# Antibody Fv variants against a RelE/ParE family toxin

The target was a type II toxin-antitoxin system RelE/ParE family toxin from Candidatus Thioglobus.

Target sequence (residues cited without a prefix): MHFVFTNKANKQYSKLDSQTQIRIKDKLLLLKQDESLLKKNLKSVVNLLPATHRIRVGSYRLLLSEDNNGFIILKVAHRSQVYQ

Starting Fv (heavy chain H: and light chain L:, each numbered sequentially): VH: DVQLQESGPSLVKPSQTLSLTCSVTGDSISKHGWSWIRKFPGNRLEYMGFVARFARAYYNPSLKSRISITRDTSKNQYYLDLNSVTTEDTATYYCANEAYDYWGQGTLVTVSA VL: DIVLTQSPATLSVTPGNSVSLSCRASQSVDVLMHWYQQKSHESPRLLIKYSMKLASGIPSRFSGSGSGTDFTLSINSVETEDFGMYFCQQSYNGLYTFGGGTKLEIK

Modelled complex:
């Protein structure tokens, strides 16, 4: 199972402070290793194509698209900006 | 070491439901998503849809009124059902996890009266 | 739906020469574009994933480039085993589509 960043999401991620980057990275590693925790943390989104799911990391949100073998991270943003 | 094999009818009449089975060996189907892809006469490929690791299915919008992709993890199989077929559904059908380059050999299904 | 337009439809080449195949998406797919080869009577074979990453076991004469809407598959010094069909496929948002294909044939 994988988490793969788009170029756009990588650019957004790279602009975050290092502590937030570490929190996001650590959460994704934990979810990659624990399927029940992954399922609990994935929330479906509707009418937000291409996103199918979101993951919360503190005040930040990851928007994701489900694929055959995991998830594509489409966007990384503060909760106040992620749906814009 | 993962192997996929399609099985089902080679001839289906118009208006019937085309039902295919993919048998997977070498890994558990619950760990991945699994696709159906077909090749028409004239070498055009169409992505039909996939069933994801948590059993949610995603379908090509052109087929969404007619298609169902489901799985049975106890048998390590997943399925295609395509309703209301016409002669335009004549194709070679592949089961696949194309991102890992796992493909069945393909099965030709002819839709003919 | 994301429409993928491949060009040319047919490309004739003498072995030893290099070629480029084009795939254009109707909207951005970021780097979520993949390339497959299919020879007669065979299943498709993954060549390139995520625009530019060479799949396992694929010769280094194959390469990919592009992002957004314009993508290229390049074959440096075409070999006789390379003749067949080439398809691009996008994996953006679970509404996957294939391009119409390019037939690579001997000149």

All structures and binding effects described here were predicted by computation, and none is an experimental finding.

## 1. H:G33N

The predicted binding change for H:G33N was a large decrease from the starting Fv, the initial template. In CDR-H1, asparagine kept glycine's backbone hydrogen bond with N68 and added bonds to the D67 and N68 backbones, while L:D30 lost its bond to K8. A side chain here may have disturbed the wider fit.

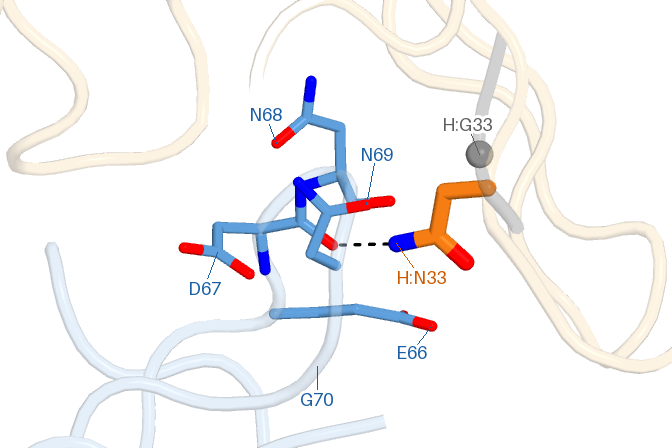
H:G33N beside target E66 to G70, with the old side chain gray, the new one orange and target residues blue. In every panel, a dashed line is a polar contact in that particular model; the text counts only contacts that most of the models share.

## 2. H:A55S

Under H:A55S, predicted affinity moved upward, and this variant became the template. The CDR-H2 alanine had made no lasting contact, whereas serine hydrogen-bonded to E66 through both hydroxyl and backbone. The H:R53 and H:F54 backbones also gained bonds to E66, suggesting a cradle of donors around its carboxylate, although H:Y58 lost its own bond there.

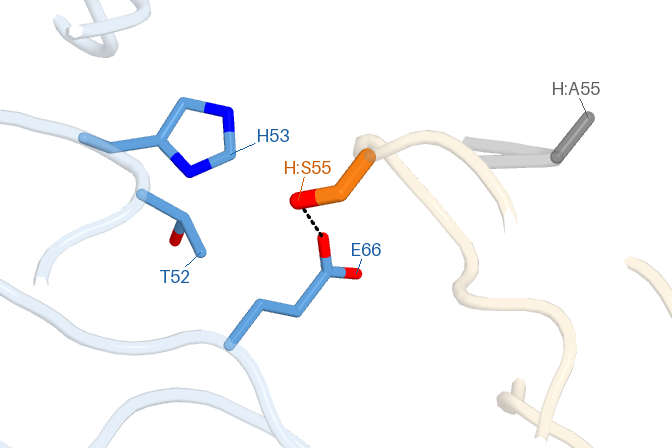
H:A55S near T52, H53 and E66, with the earlier binder superposed on the new pose.

## 3. H:Y100R

For H:Y100R, the predicted outcome was a large loss of affinity. The CDR-H3 tyrosine had rested against N69, which arginine scarcely reached, and H:W34 and H:N97 lost contacts with N68. In this template, the ring may have helped seat the target loop.

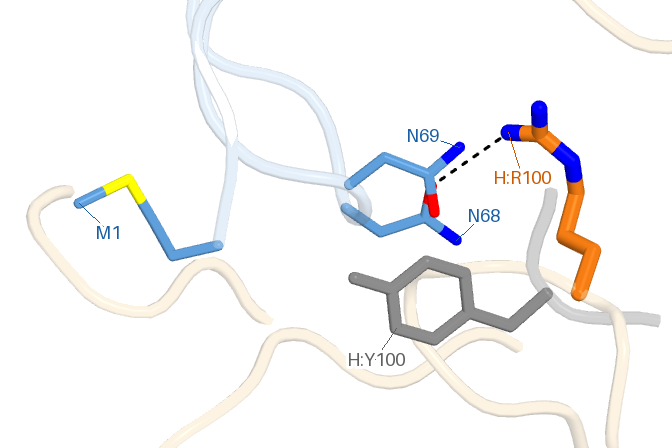
H:Y100R with target M1, N68 and N69.

## 4. L:D30Y

The modelled change in binding for L:D30Y was a large decrease. In CDR-L1, aspartate had lain against T6 and N7 and hydrogen-bonded to the N7 and K8 backbones. Tyrosine retained only the T6 contact. A short carboxylate probably suited the backbone amides at the start of this helix better.

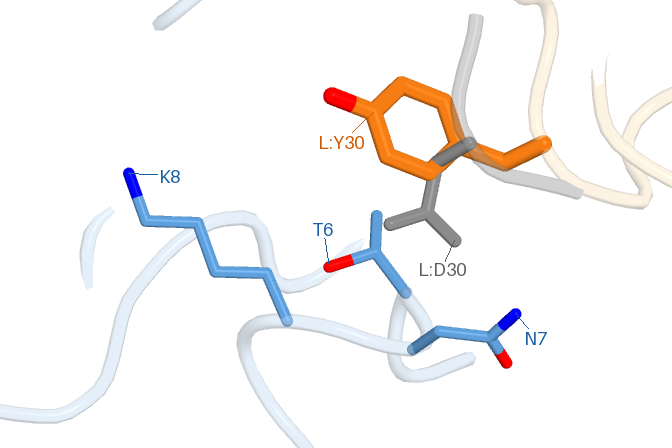
L:D30Y with target T6, N7 and K8.

## 5. H:F50H, H:S55N and L:Y96L

Under these replacements, computed affinity fell sharply. In the template, H:F50 had contacted D67, H:S55 had bonded to E66, and L:Y96 had grazed both. The variant could not be placed reliably on the target, so its contacts offered no explanation.

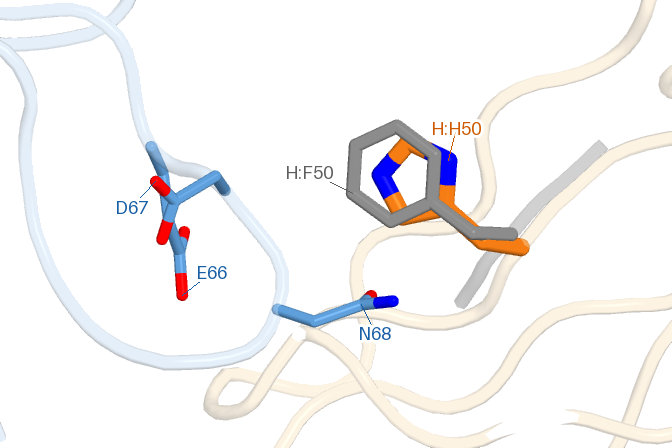
H:F50H near E66, D67 and N68, with the variant superposed on the template's pose.

## 6. H:G33K, L:Y92H and L:N93R

The predicted outcome for this combination was a loss of affinity. Both CDR-L3 positions had leaned on P50, but histidine and arginine only brushed it. The pose shifted and H:S35 lost its hydrogen bond to N68, although the H:K33 backbone still bonded to that residue. No single replacement could be blamed.

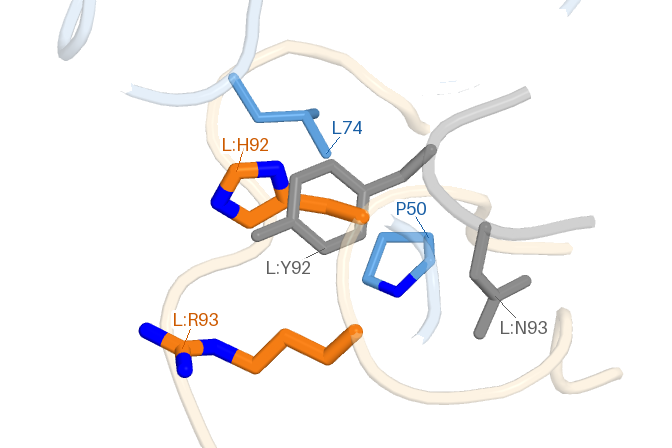
L:Y92H and L:N93R with target P50 and L74.

## 7. H:G33T, H:S55T and H:Y58R

The computed binding change for this set was a decrease. H:T55 preserved serine's bonds to E66, and H:R58 exchanged tyrosine's T52 contact for a bond to the E66 backbone. H:T33 bonded to the D67 backbone but gave up glycine's backbone pairing with N68, a possible source of the decline.

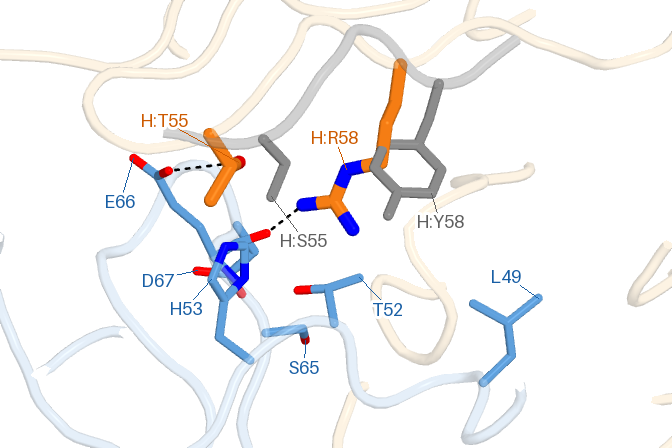
H:S55T and H:Y58R around target T52, H53 and E66.

## 8. L:Y96K

Under L:Y96K, predicted affinity hardly moved, and the template was retained. The CDR-L3 tyrosine had only skimmed E66 and D67, while lysine donated a hydrogen bond to N68. Lost heavy-chain contacts with N68 and E66 may have offset that bond.

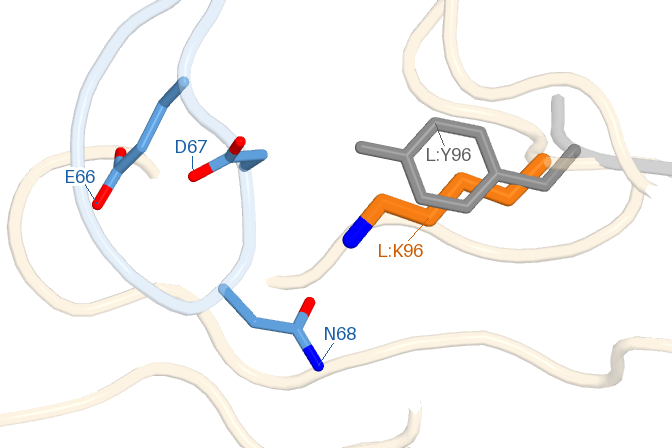
L:Y96K with target E66, D67 and N68.

## 9. H:Y100R, L:G94Q and L:Y96R

For these replacements, the predicted outcome was a gain of affinity, and all three joined H:S55 in the template. Where glycine had made no stable contact, L:Q94 lay against P50 and hydrogen-bonded to its backbone. L:R96 replaced tyrosine's marginal contacts with a bond to N68. H:R100 kept the packing on N69 and added a hydrogen bond.

Because H:Y100R alone had been strongly unfavorable, its effect apparently depended on the light-chain changes. The individual contributions were not resolved.

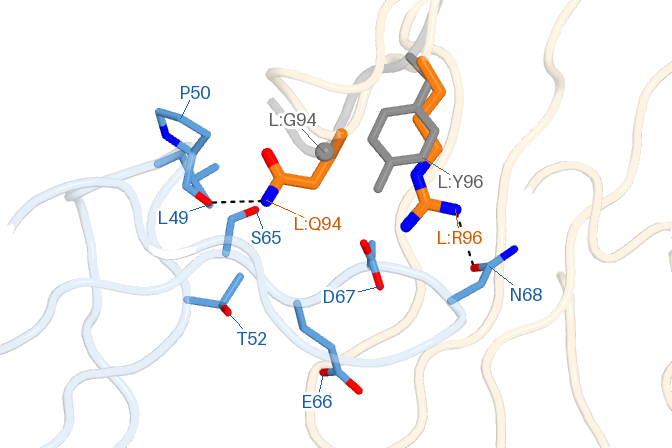
L:G94Q and L:Y96R around target P50, D67 and N68.

## 10. H:F54W

The predicted binding change for H:F54W was essentially none, and phenylalanine stayed. Both CDR-H2 rings nestled against L38, K39, L42, E66 and F71, with the backbone bond to E66 intact. This partly hydrophobic patch seemed to accept a larger aromatic without rewarding it.

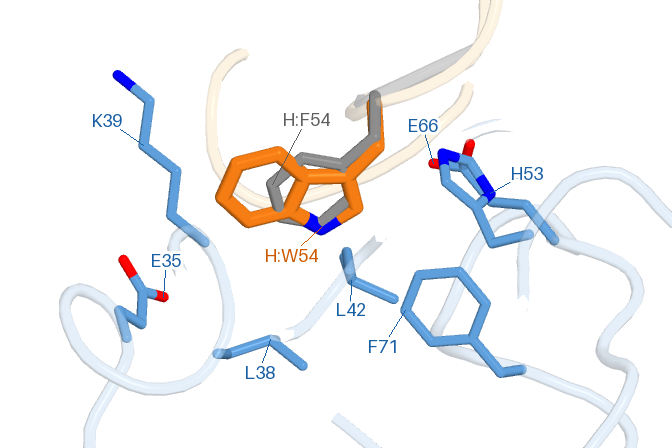
H:F54W among target L38, K39, L42, E66 and F71.

## 11. H:A52G, L:Y92I and L:Q94L

Under this combination, modelled affinity moved steeply downward. L:I92 made only glancing contact with P50, where tyrosine had packed. L:L94, lacking glutamine's amide, lost the P50 bond and lay against T52. H:G52, like alanine, scarcely met E66, but nearby H:F54 lost its contacts with E66 and F71. Either chain could have accounted for the decline.

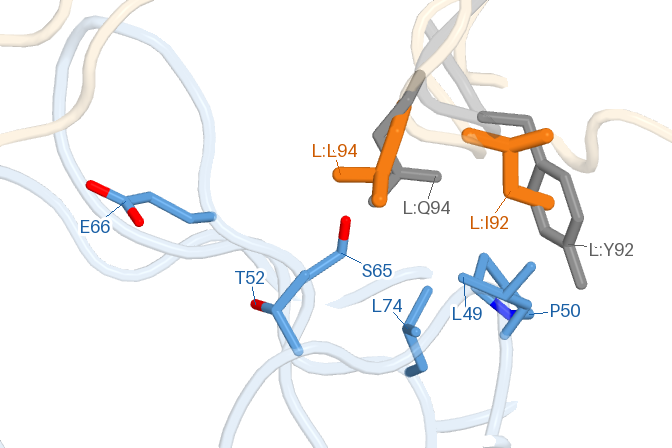
L:Q94L and L:Y92I around target P50, T52, S65 and L74.

## 12. H:G33Q, H:W34H and H:R53N

The predicted outcome for this variant was a large loss of affinity. H:N53 reduced arginine's salt bridge with E35 to a hydrogen bond, and H:H34 lost tryptophan's faint N68 contact. H:Q33 kept the backbone pairing and added contacts with N68, yet H:S35 and H:N97 lost their bonds to N68 and N69, respectively. Lost charge pairing and crowding were both plausible causes.

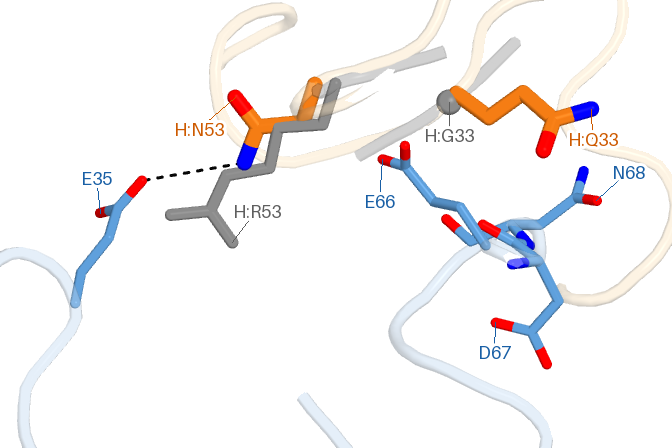
H:R53N and H:G33Q with target E35, E66, D67 and N68.

## 13. H:G33A, H:R53H and H:A99S

The expected binding change for this set was a large decrease. H:A33 touched N68 without glycine's backbone bond, and H:H53 formed a hydrogen bond with E35 in place of the salt bridge. H:S99 bonded to N68 and pressed against N69, which alanine had only grazed, but this apparently did not compensate.

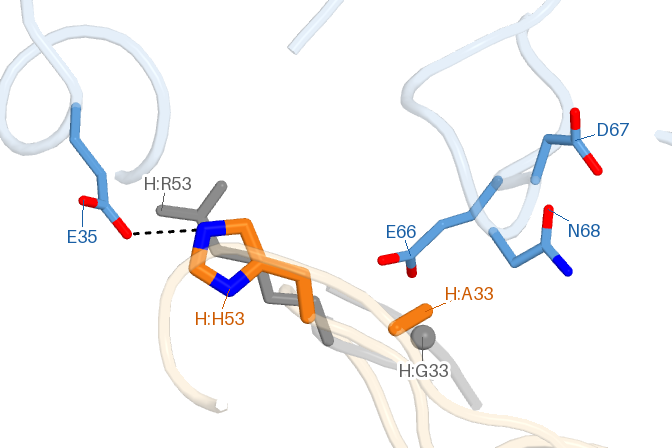
H:R53H and H:G33A with target E35, E66, D67 and N68.

## 14. H:S35F

Under H:S35F, predicted affinity dropped sharply. The CDR-H1 serine's hydrogen bond to N68 gave way to ring packing. L:R96 also lost its N68 bond, and H:N97 switched its bond from N69 to N68. The bulky, nonpolar ring probably disrupted the polar network around these asparagines.

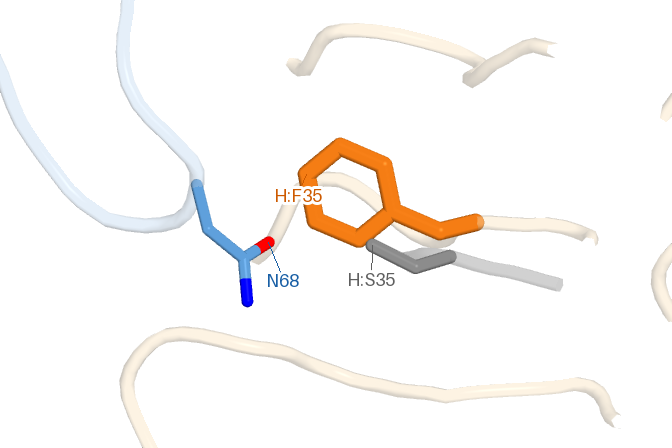
H:S35F beside target N68.

## 15. L:D30T

For L:D30T, the computed outcome was a large loss of affinity. Threonine held none of aspartate's contacts with T6, N7 and K8. Together with L:D30Y, this suggested that a neutral side chain, small or large, was a poor substitute for the carboxylate.

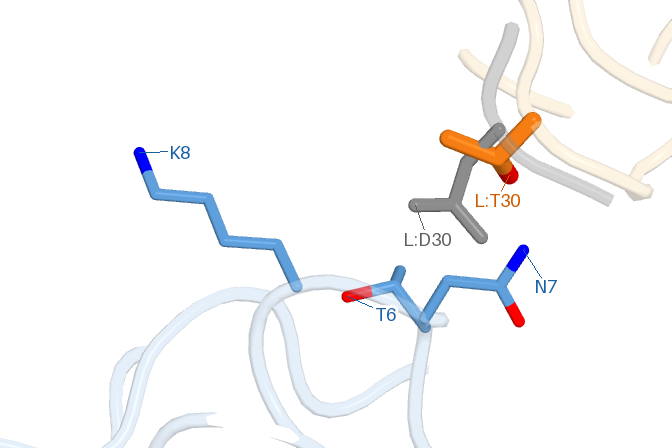
L:D30T with target T6, N7 and K8.

## Final design and target preferences

The best design was variant 9, carrying H:A55S, H:Y100R, L:G94Q and L:Y96R. It was predicted to bind far better than the starting Fv, with a confidently modelled interface.

Final sequence: VH: DVQLQESGPSLVKPSQTLSLTCSVTGDSISKHGWSWIRKFPGNRLEYMGFVARFSRAYYNPSLKSRISITRDTSKNQYYLDLNSVTTEDTATYYCANEARDYWGQGTLVTVSA VL: DIVLTQSPATLSVTPGNSVSLSCRASQSVDVLMHWYQQKSHESPRLLIKYSMKLASGIPSRFSGSGSGTDFTLSINSVETEDFGMYFCQQSYNQLRTFGGGTKLEIK

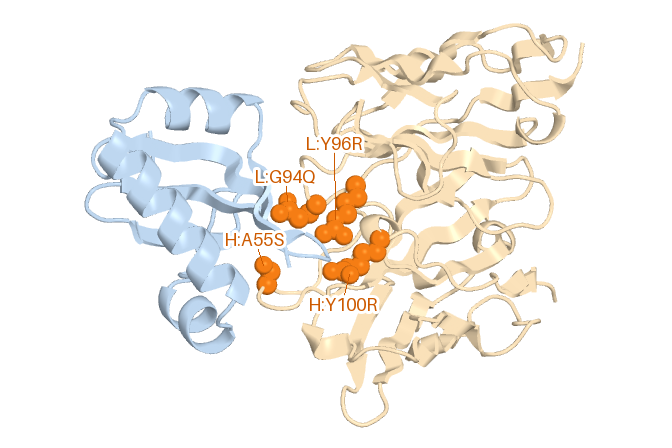
The final complex, with the target pale blue, the binder pale orange and side chains differing from the start as orange spheres.

The predictions favored a polar network around target N68 and N69, with glycine at H:33, a small hydroxyl at H:35 and hydrogen bonds from H:N97, H:R100 and L:R96. Arginine at H:100 was favored only alongside L:Q94 and L:R96. In CDR-H2, they favored a positive charge at H:53 for E35, an aromatic at H:54 for the patch around L38 and F71, and serine at H:55 for E66. The preferred light chain offered aspartate at L:30 to the N7 and K8 backbones, and tyrosine at L:92 and glutamine at L:94 to P50. Support for H:53, L:92 and L:94 came only from combined replacements.

The predictions argued against a side chain at H:33, bulk at H:35 and removal of the L:30 carboxylate, even where such replacements created new contacts.